Fitting a nanobody to the strand face of a DUF4279 protein

How does a binder cover exposed hydrophobic side chains when charged ones lie all around them? That is the problem on this DUF4279 domain-containing protein from Photorhabdus, whose strands present leucines and aromatic rings among aspartates, beside a loop rich in lysine and arginine.

The target sequence is: MTKSTVCVYFLISGDRLNPEDVTEKLAIQPTKYWVKGDPIPEKKRFRIDSCWLLSTGDEEFLDVGEQLGKILTLLQGKKKVLVKLADEYELDYQFNIVIKIEEGVKPAINLDKTMIKELDELKAGLDIDLYIYS

The starting nanobody is: QLQLVESGGGLVQPGGSLRLSCEASGSISGIYRMAWYRQAPGKQRELVAWISRRGYTGYADSVKGRFTISRDNAKNTVYLQMNSLRPEDTAIYYCAAGVLRDLDSDIHWGKGTPVTVSS

Predicted starting complex, target first:
Amino acid sequence: MTKSTVCVYFLISGDRLNPEDVTEKLAIQPTKYWVKGDPIPEKKRFRIDSCWLLSTGDEEFLDVGEQLGKILTLLQGKKKVLVKLADEYELDYQFNIVIKIEEGVKPAINLDKTMIKELDELKAGLDIDLYIYS
Amino acid sequence: QLQLVESGGGLVQPGGSLRLSCEASGSISGIYRMAWYRQAPGKQRELVAWISRRGYTGYADSVKGRFTISRDNAKNTVYLQMNSLRPEDTAIYYCAAGVLRDLDSDIHWGKGTPVTVSS
Repeated sequence: MTKSTVCVYFLISGDRLNPEDVTEKLAIQPTKYWVKGDPIPEKKRFRIDSCWLLSTGDEEFLDVGEQLGKILTLLQGKKKVLVKLADEYELDYQFNIVIKIEEGVKPAINLDKTMIKELDELKAGLDIDLYIYS
Repeated sequence: QLQLVESGGGLVQPGGSLRLSCEASGSISGIYRMAWYRQAPGKQRELVAWISRRGYTGYADSVKGRFTISRDNAKNTVYLQMNSLRPEDTAIYYCAAGVLRDLDSDIHWGKGTPVTVSS
């Protein structure tokens, strides 16, 4: 049974990013991380910068705000640390929402004022990647 | 599918200036970083400059102070202003995008635009 999914992830990126330091200071284990110059698995290319990312994974729950809320809850109380890290290491913050639509079953996309304010306080970008199947 | 189209290359005398443009189109979601690389004949492709979504930039030492990378978010376009050009800047200049797909990053390349600096 193929159902529509939503995945949200929080991306920290930058050349001077130290993923182990970020993990320690946030007290959050990332889903994935790499450093600039690391080989890309199964490819003859290398990472162009360092990244630290935290993902909900693909969820069949069709409310984008709830999936984003899960990530924001994990970041609760970490905003001052994140702002300081961004200034020190010139880090970029971005939330990515990946929506895979099956058989026209669409998720709800409703970001309330509280969520918008939290994204703005992090000076984070928001990107939506929409895949429409059939 | 993501497309990166460079323009603005050409022939210029030493000390001159060129402005390169790279327009991203198609599947632009997932791009988190844009960059310029260059490749001279017989040499490896090297990073010239990069710019993040937040506007942080970095430069190769060989171009620092002479080149400026910038972006126009509304047009999904990245620019490289190249001043005080030298013969050693002669290369094919490639636009590149850092793209995150399936919780993994990869690099996507444009076709390149040639720059020749000669008297």

Every structure here is predicted, and every outcome is computed from those modelled interfaces rather than measured. Numbering runs sequentially along each chain, not by an antibody scheme. Mutations are always in the nanobody, and their contact partners are always in the target. Each mutant is made from and compared with the best so far, the working design.

What does S29P+R101Q do? It is predicted to be harmless, but is not kept. In CDR1, proline gives up Ser29's hydrogen bond to target Asp129, while in CDR3, Gln101 bonds to target Tyr131 where arginine had no steady partner. The changes may cancel.

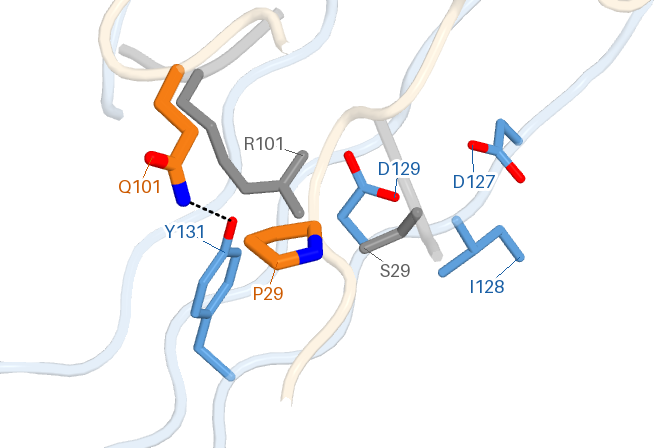
S29P+R101Q near target Asp129 and Tyr131, with old side chains gray, new ones orange and target residues blue. Dashes in these pictures mark polar contacts in a single prediction; the text goes by what most predictions agree on, which may be fewer bonds.

How about I31Y+W50R+R53K+R54N, across CDR1 and CDR2? This ranks far worse. Trp50, Arg53 and Arg54 had hydrogen bonds to target Asp15, Gln94 and Asp92, but the mutant cannot be placed reliably, so the cause stays open.

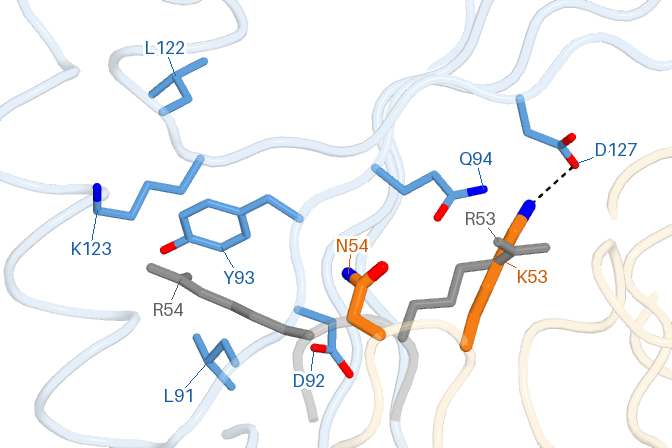
R54N and R53K near target Asp92, Gln94 and Lys123.

What follows from W50L+R101N+D106P+I107T? It is predicted to be very harmful, leaving no dependable model of the complex. Leucine cannot reproduce Trp50's hydrogen bond, nor proline Asp106's salt bridges to target Lys43 and Arg45; either could matter.

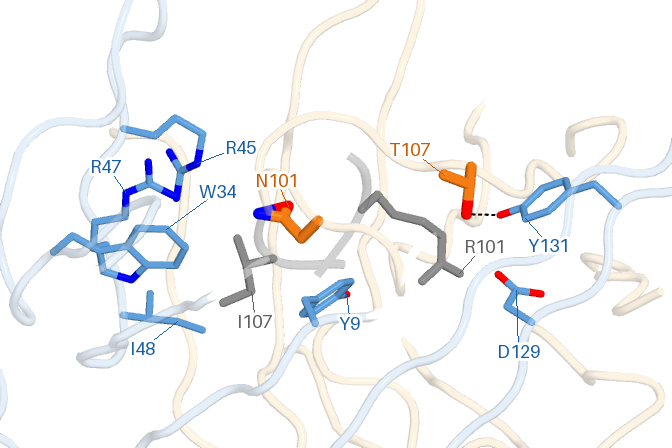
R101N and I107T near target Ile48 and Tyr131.

Where does R53N+R54N+D104E+S105N land? It ranks better and becomes the working design. In CDR2, Arg54 sat near the like charge of target Lys123, whereas neutral Asn54 bonds to that residue's backbone. In CDR3, Glu104 preserves the salt bridges to target Lys32 and Arg47, and Asn105 adds a hydrogen bond to Asp49. Less repulsion and new bonds may outweigh the lost contacts of Arg53.

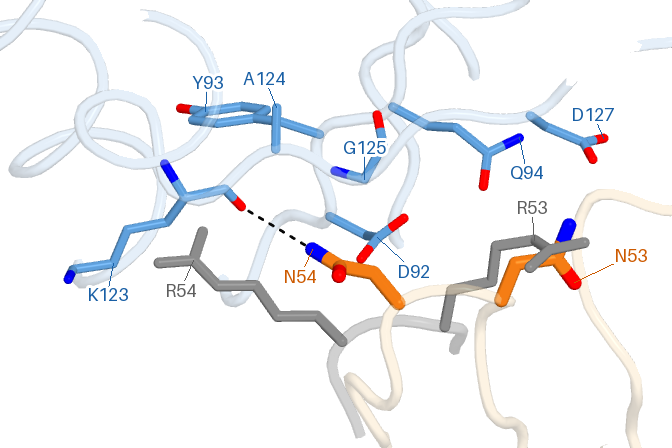
R54N and R53N near target Asp92, Gln94 and Lys123.

What happens with I31Y+L103S+E104W+I107L? The mutant ranks worse, and the nanobody shifts on the target. Small, polar Ser103 loses leucine's packing against target Tyr9 and Ser55, and Trp104 cannot replace glutamate's salt bridges, so CDR3 plausibly loses its anchorage.

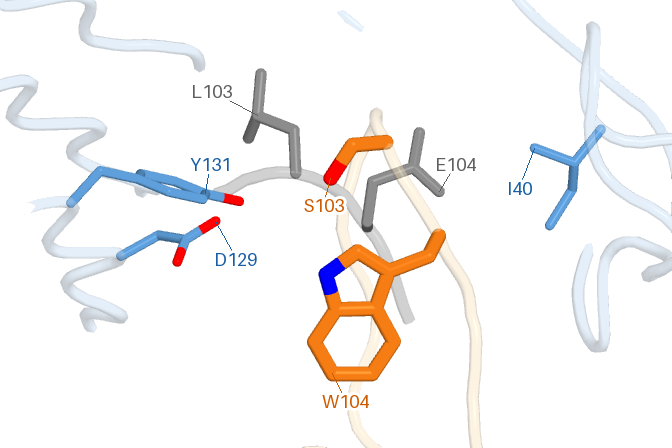
L103S and E104W near target Ile40, Asp129 and Tyr131, with the old binder laid onto the new pose.

And G30K+R33Y+W50K+N53T? It ranks far worse, although Lys30 and Lys50 pair with target Asp127 and Asp15. Tyr33 forfeits arginine's salt bridges to target Asp15 and Asp49, and Lys50 approaches the positive target Lys36. These costs may exceed the gains.

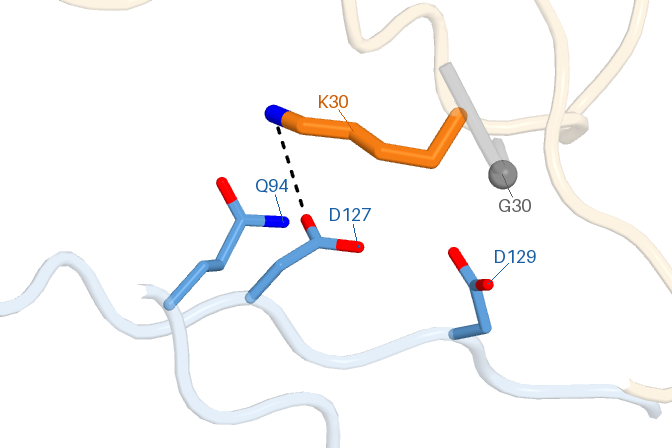
G30K near target Gln94, Asp127 and Asp129.

How does N54K+N105S fare? The pair is predicted to be harmful. Lys54 lies against target Lys123 without asparagine's bond to its backbone, and the shorter Ser105 no longer bonds to target Asp49. Either loss could be responsible.

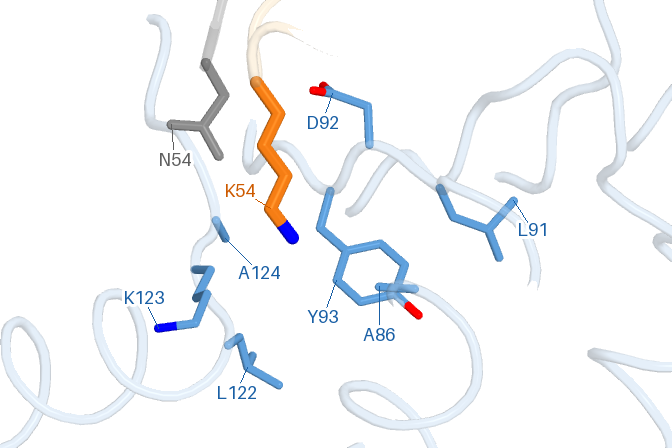
N54K near target Asp92 and Lys123.

What should we expect of Y56H+L100F+L103M+N105R? It ranks worse. His56 and Arg105 find polar partners in target Asp92 and Asp49, but Phe100 loses leucine's contact with target Trp34, and nanobody Tyr32 leaves target Leu11. Bulkier CDR3 side chains may disturb the hydrophobic fit.

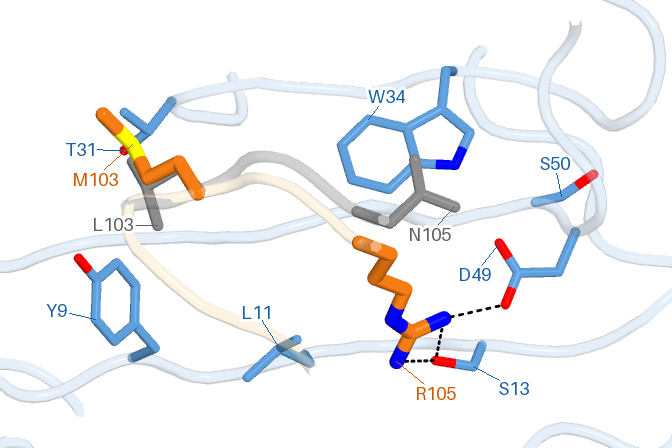
L103M and N105R near target Tyr9, Trp34 and Asp49.

What about G30D+Y32W+N53Y+L100H? This set is predicted to be very harmful, and its placement is uncertain. Tyr32 had covered target Leu11 and Cys51, and Leu100 target Tyr9, Leu11, Trp34 and Leu53. Polar histidine may suit that patch poorly, though its effect is not isolated.

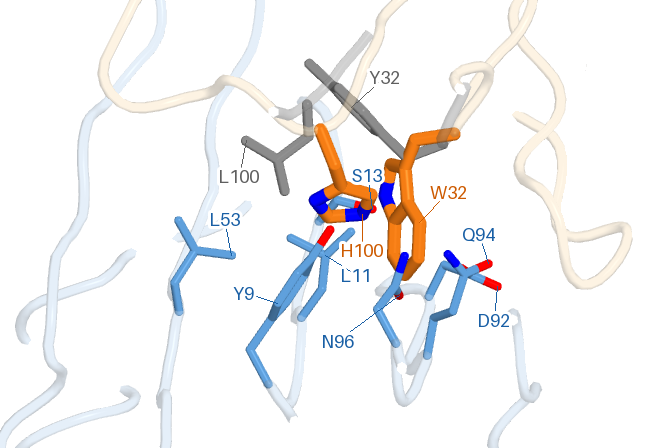
L100H and Y32W laid onto the earlier pose, near target Tyr9, Leu11 and Leu53.

What comes of R33Q+D106A? It ranks far worse, with no trustworthy docking arrangement. Both mutations erase paired charges: Arg33 in CDR1 met target Asp15 and Asp49, and Asp106 in CDR3 met target Arg45. At least one of these pairings probably matters.

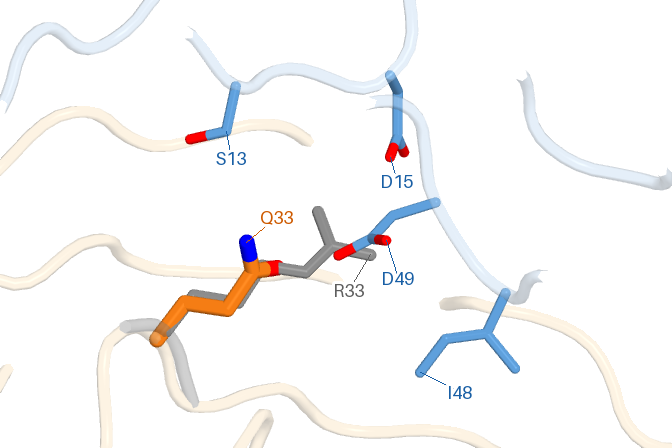
R33Q laid onto the earlier pose, near target Asp15 and Asp49.

How does Y56R+N105L compare? It ranks worse. Position 56 in CDR2 trades target Glu90 for Leu91 and Asp92. Leu105 still rests on target Trp34 but lacks the amide that bonded to Arg47 and Asp49, suggesting that packing alone is insufficient there.

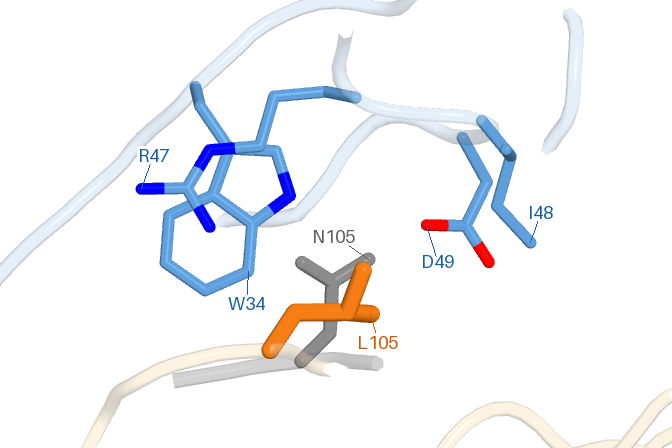
N105L near target Trp34, Arg47 and Asp49.

What does S52R+N54H+L100I+R101Y bring? It is predicted to be helpful and is carried forward. Arg52 gains a salt bridge to target Asp49, and His54 exchanges the bond to target Lys123 for contacts with Gly125 and Asp127. Ile100 stays on the hydrophobic patch. Where Arg101 bonded to target Tyr131, Tyr101 lies against that residue and bonds to target Tyr133. The gain cannot be assigned to any one mutation.

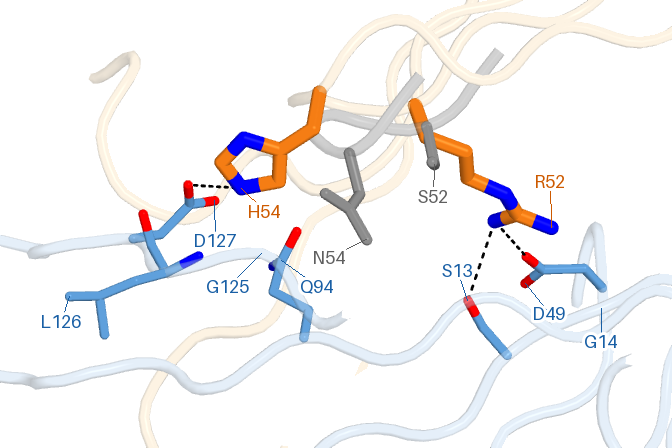
N54H and S52R near target Asp49, Gly125 and Asp127.

Where does N53K+H54S+D102Q+I107L fall? It ranks worse. Lys53 forms a salt bridge with target Asp127, but Ser54 gives up histidine's contacts for a bond to target Asp92, and Gln102 loses aspartate's salt bridge to target Lys100. The exchange appears unfavorable overall.

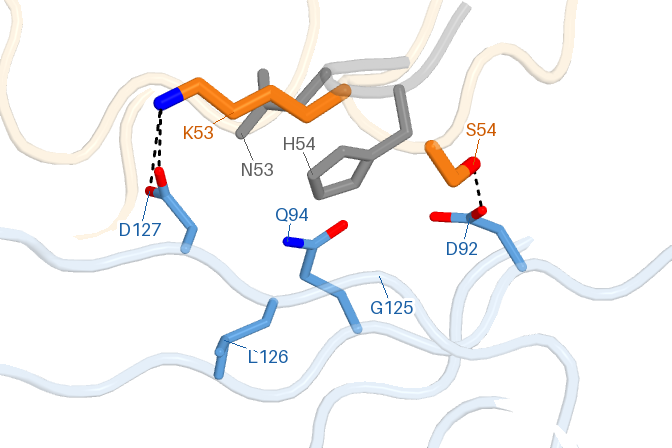
H54S and N53K near target Asp92, Gly125 and Asp127.

What about G30K+I31K in CDR1? The mutant ranks far worse and has no reliable placement. The old residues only grazed target Asp127, Asp129 and Tyr131, so their contacts do not explain the result.

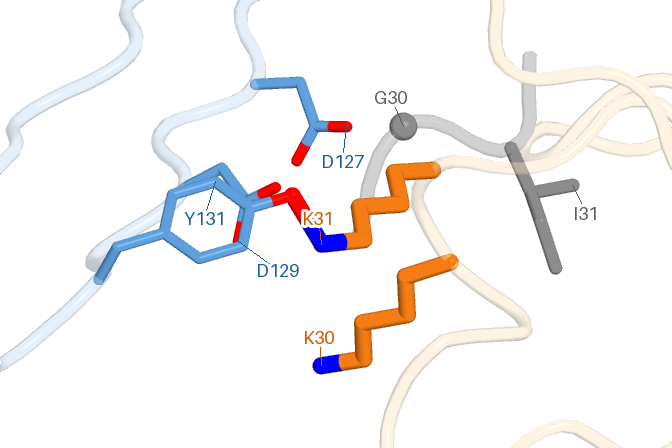
I31K and G30K near target Asp127, Asp129 and Tyr131.

And R52S+Y56Q in CDR2? This ranks better and becomes the working design. Gln56 bonds to the backbone of target Leu91, where tyrosine only brushed the surface, and nanobody Tyr32 regains target Ser13. Restoring Ser52 removes a salt bridge to target Asp49, which seems dispensable, perhaps because nanobody Arg33 already pairs with that acid.

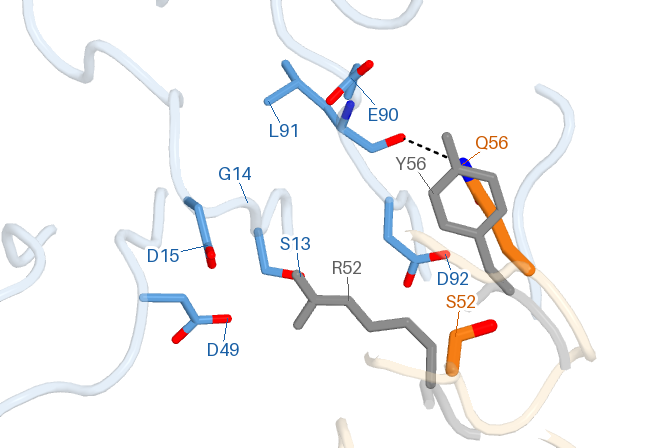
R52S+Y56Q near target Asp49, Leu91 and Asp92.

What is the effect of S29L+L103V? It is predicted to be very harmful. Leu29 adds contact with target Asp129, but Val103 loses leucine's seat among target Tyr9, Lys32, Leu53 and Ser55. Nanobody Ile100 and Tyr101 also leave target Trp34 and Tyr131, suggesting a wider rearrangement of CDR3.

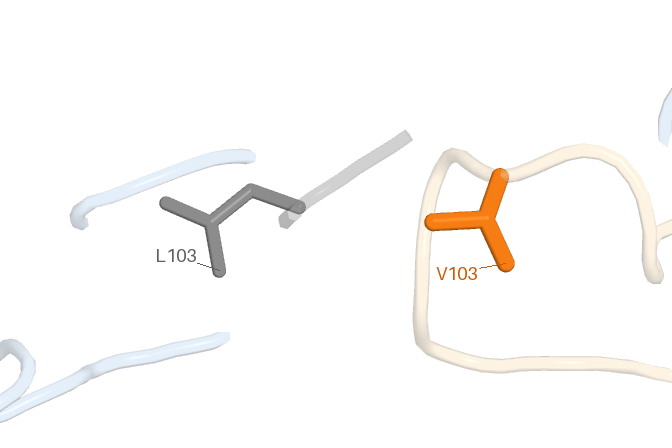
L103V, with the old binder laid onto the new pose and no target residue close enough to draw.

How does H54R+I100L turn out? It ranks far worse, though both residues were present at the start. Arg54 gains a salt bridge to target Asp92 but drops the contacts histidine now makes with target Gln94, while Leu100 lacks isoleucine's present contact with target Leu53. These modest changes do not fully explain so large a fall.

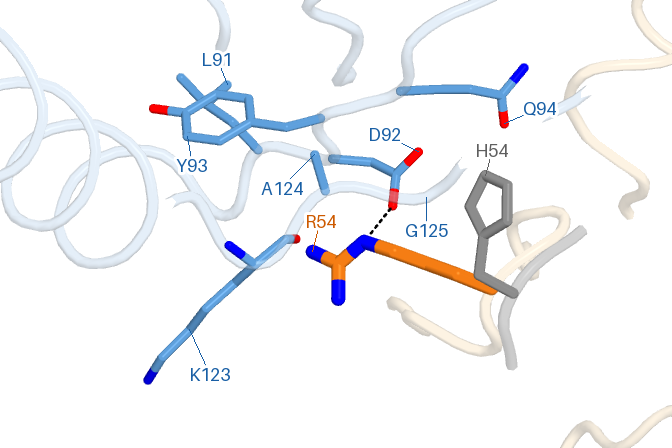
H54R near target Asp92, Gln94 and Lys123.

What happens with S29Y+G30H+Y101F+I107Y? It ranks about the same and is not kept. His30 bonds to target Gln94 and Asn96, and Tyr107 spreads over target Ile40, Arg47, Ile48 and Asp49. However, Phe101 lacks the hydroxyl that bonded to target Tyr133, and nanobody Gln56 loses its bond, perhaps offsetting the gains.

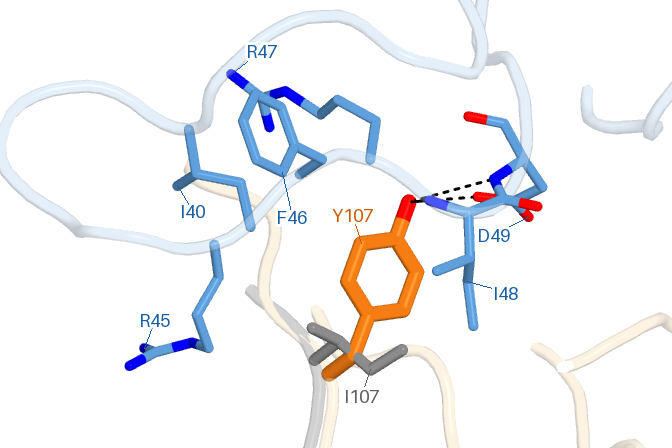
I107Y near target Ile40, Arg47, Ile48 and Asp49.

The best design overall is therefore the one left by R52S+Y56Q. It ranks far better than the start, has a confidently predicted interface, and carries R53N+R54H+Y56Q+L100I+R101Y+D104E+S105N.

Its sequence is: QLQLVESGGGLVQPGGSLRLSCEASGSISGIYRMAWYRQAPGKQRELVAWISNHGQTGYADSVKGRFTISRDNAKNTVYLQMNSLRPEDTAIYYCAAGVIYDLENDIHWGKGTPVTVSS

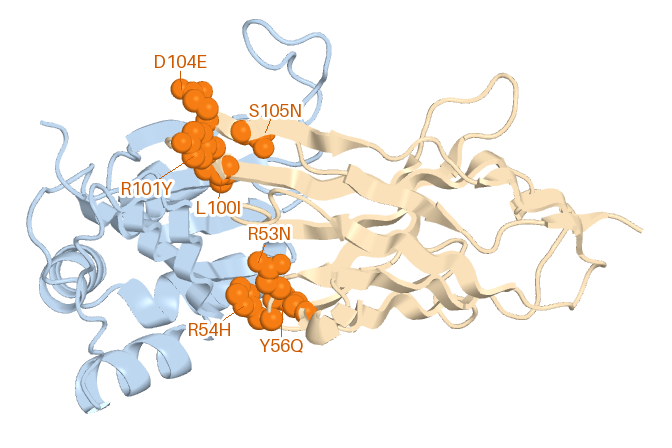
The final complex, with the target pale blue, the nanobody pale orange and side chains that differ from the start as orange spheres.

What, then, does this target want? Because mutations came in groups, each preference is an inference. The predictions favor aliphatic Ile100 and Leu103 on the target patch around Tyr9 and Leu53, with nanobody Tyr32 over target Leu11 and an aromatic ring at 101 against target Tyr131. Around that center they favor matched charges: Arg33 for target Asp15 and Asp49, and acids at 102, 104 and 106 for target Lys100, Lys32, Lys43 and Arg45. Largely neutral hydrogen bonders suit nanobody positions 53, 54, 56 and 105.

The predictions disfavor mutants that replace the nanobody's Arg33, Trp50 or Leu103, put lysine at 30, or return a positive charge to 54. A new salt bridge is no guarantee of a better rank when existing packing or hydrogen bonds are lost along the way.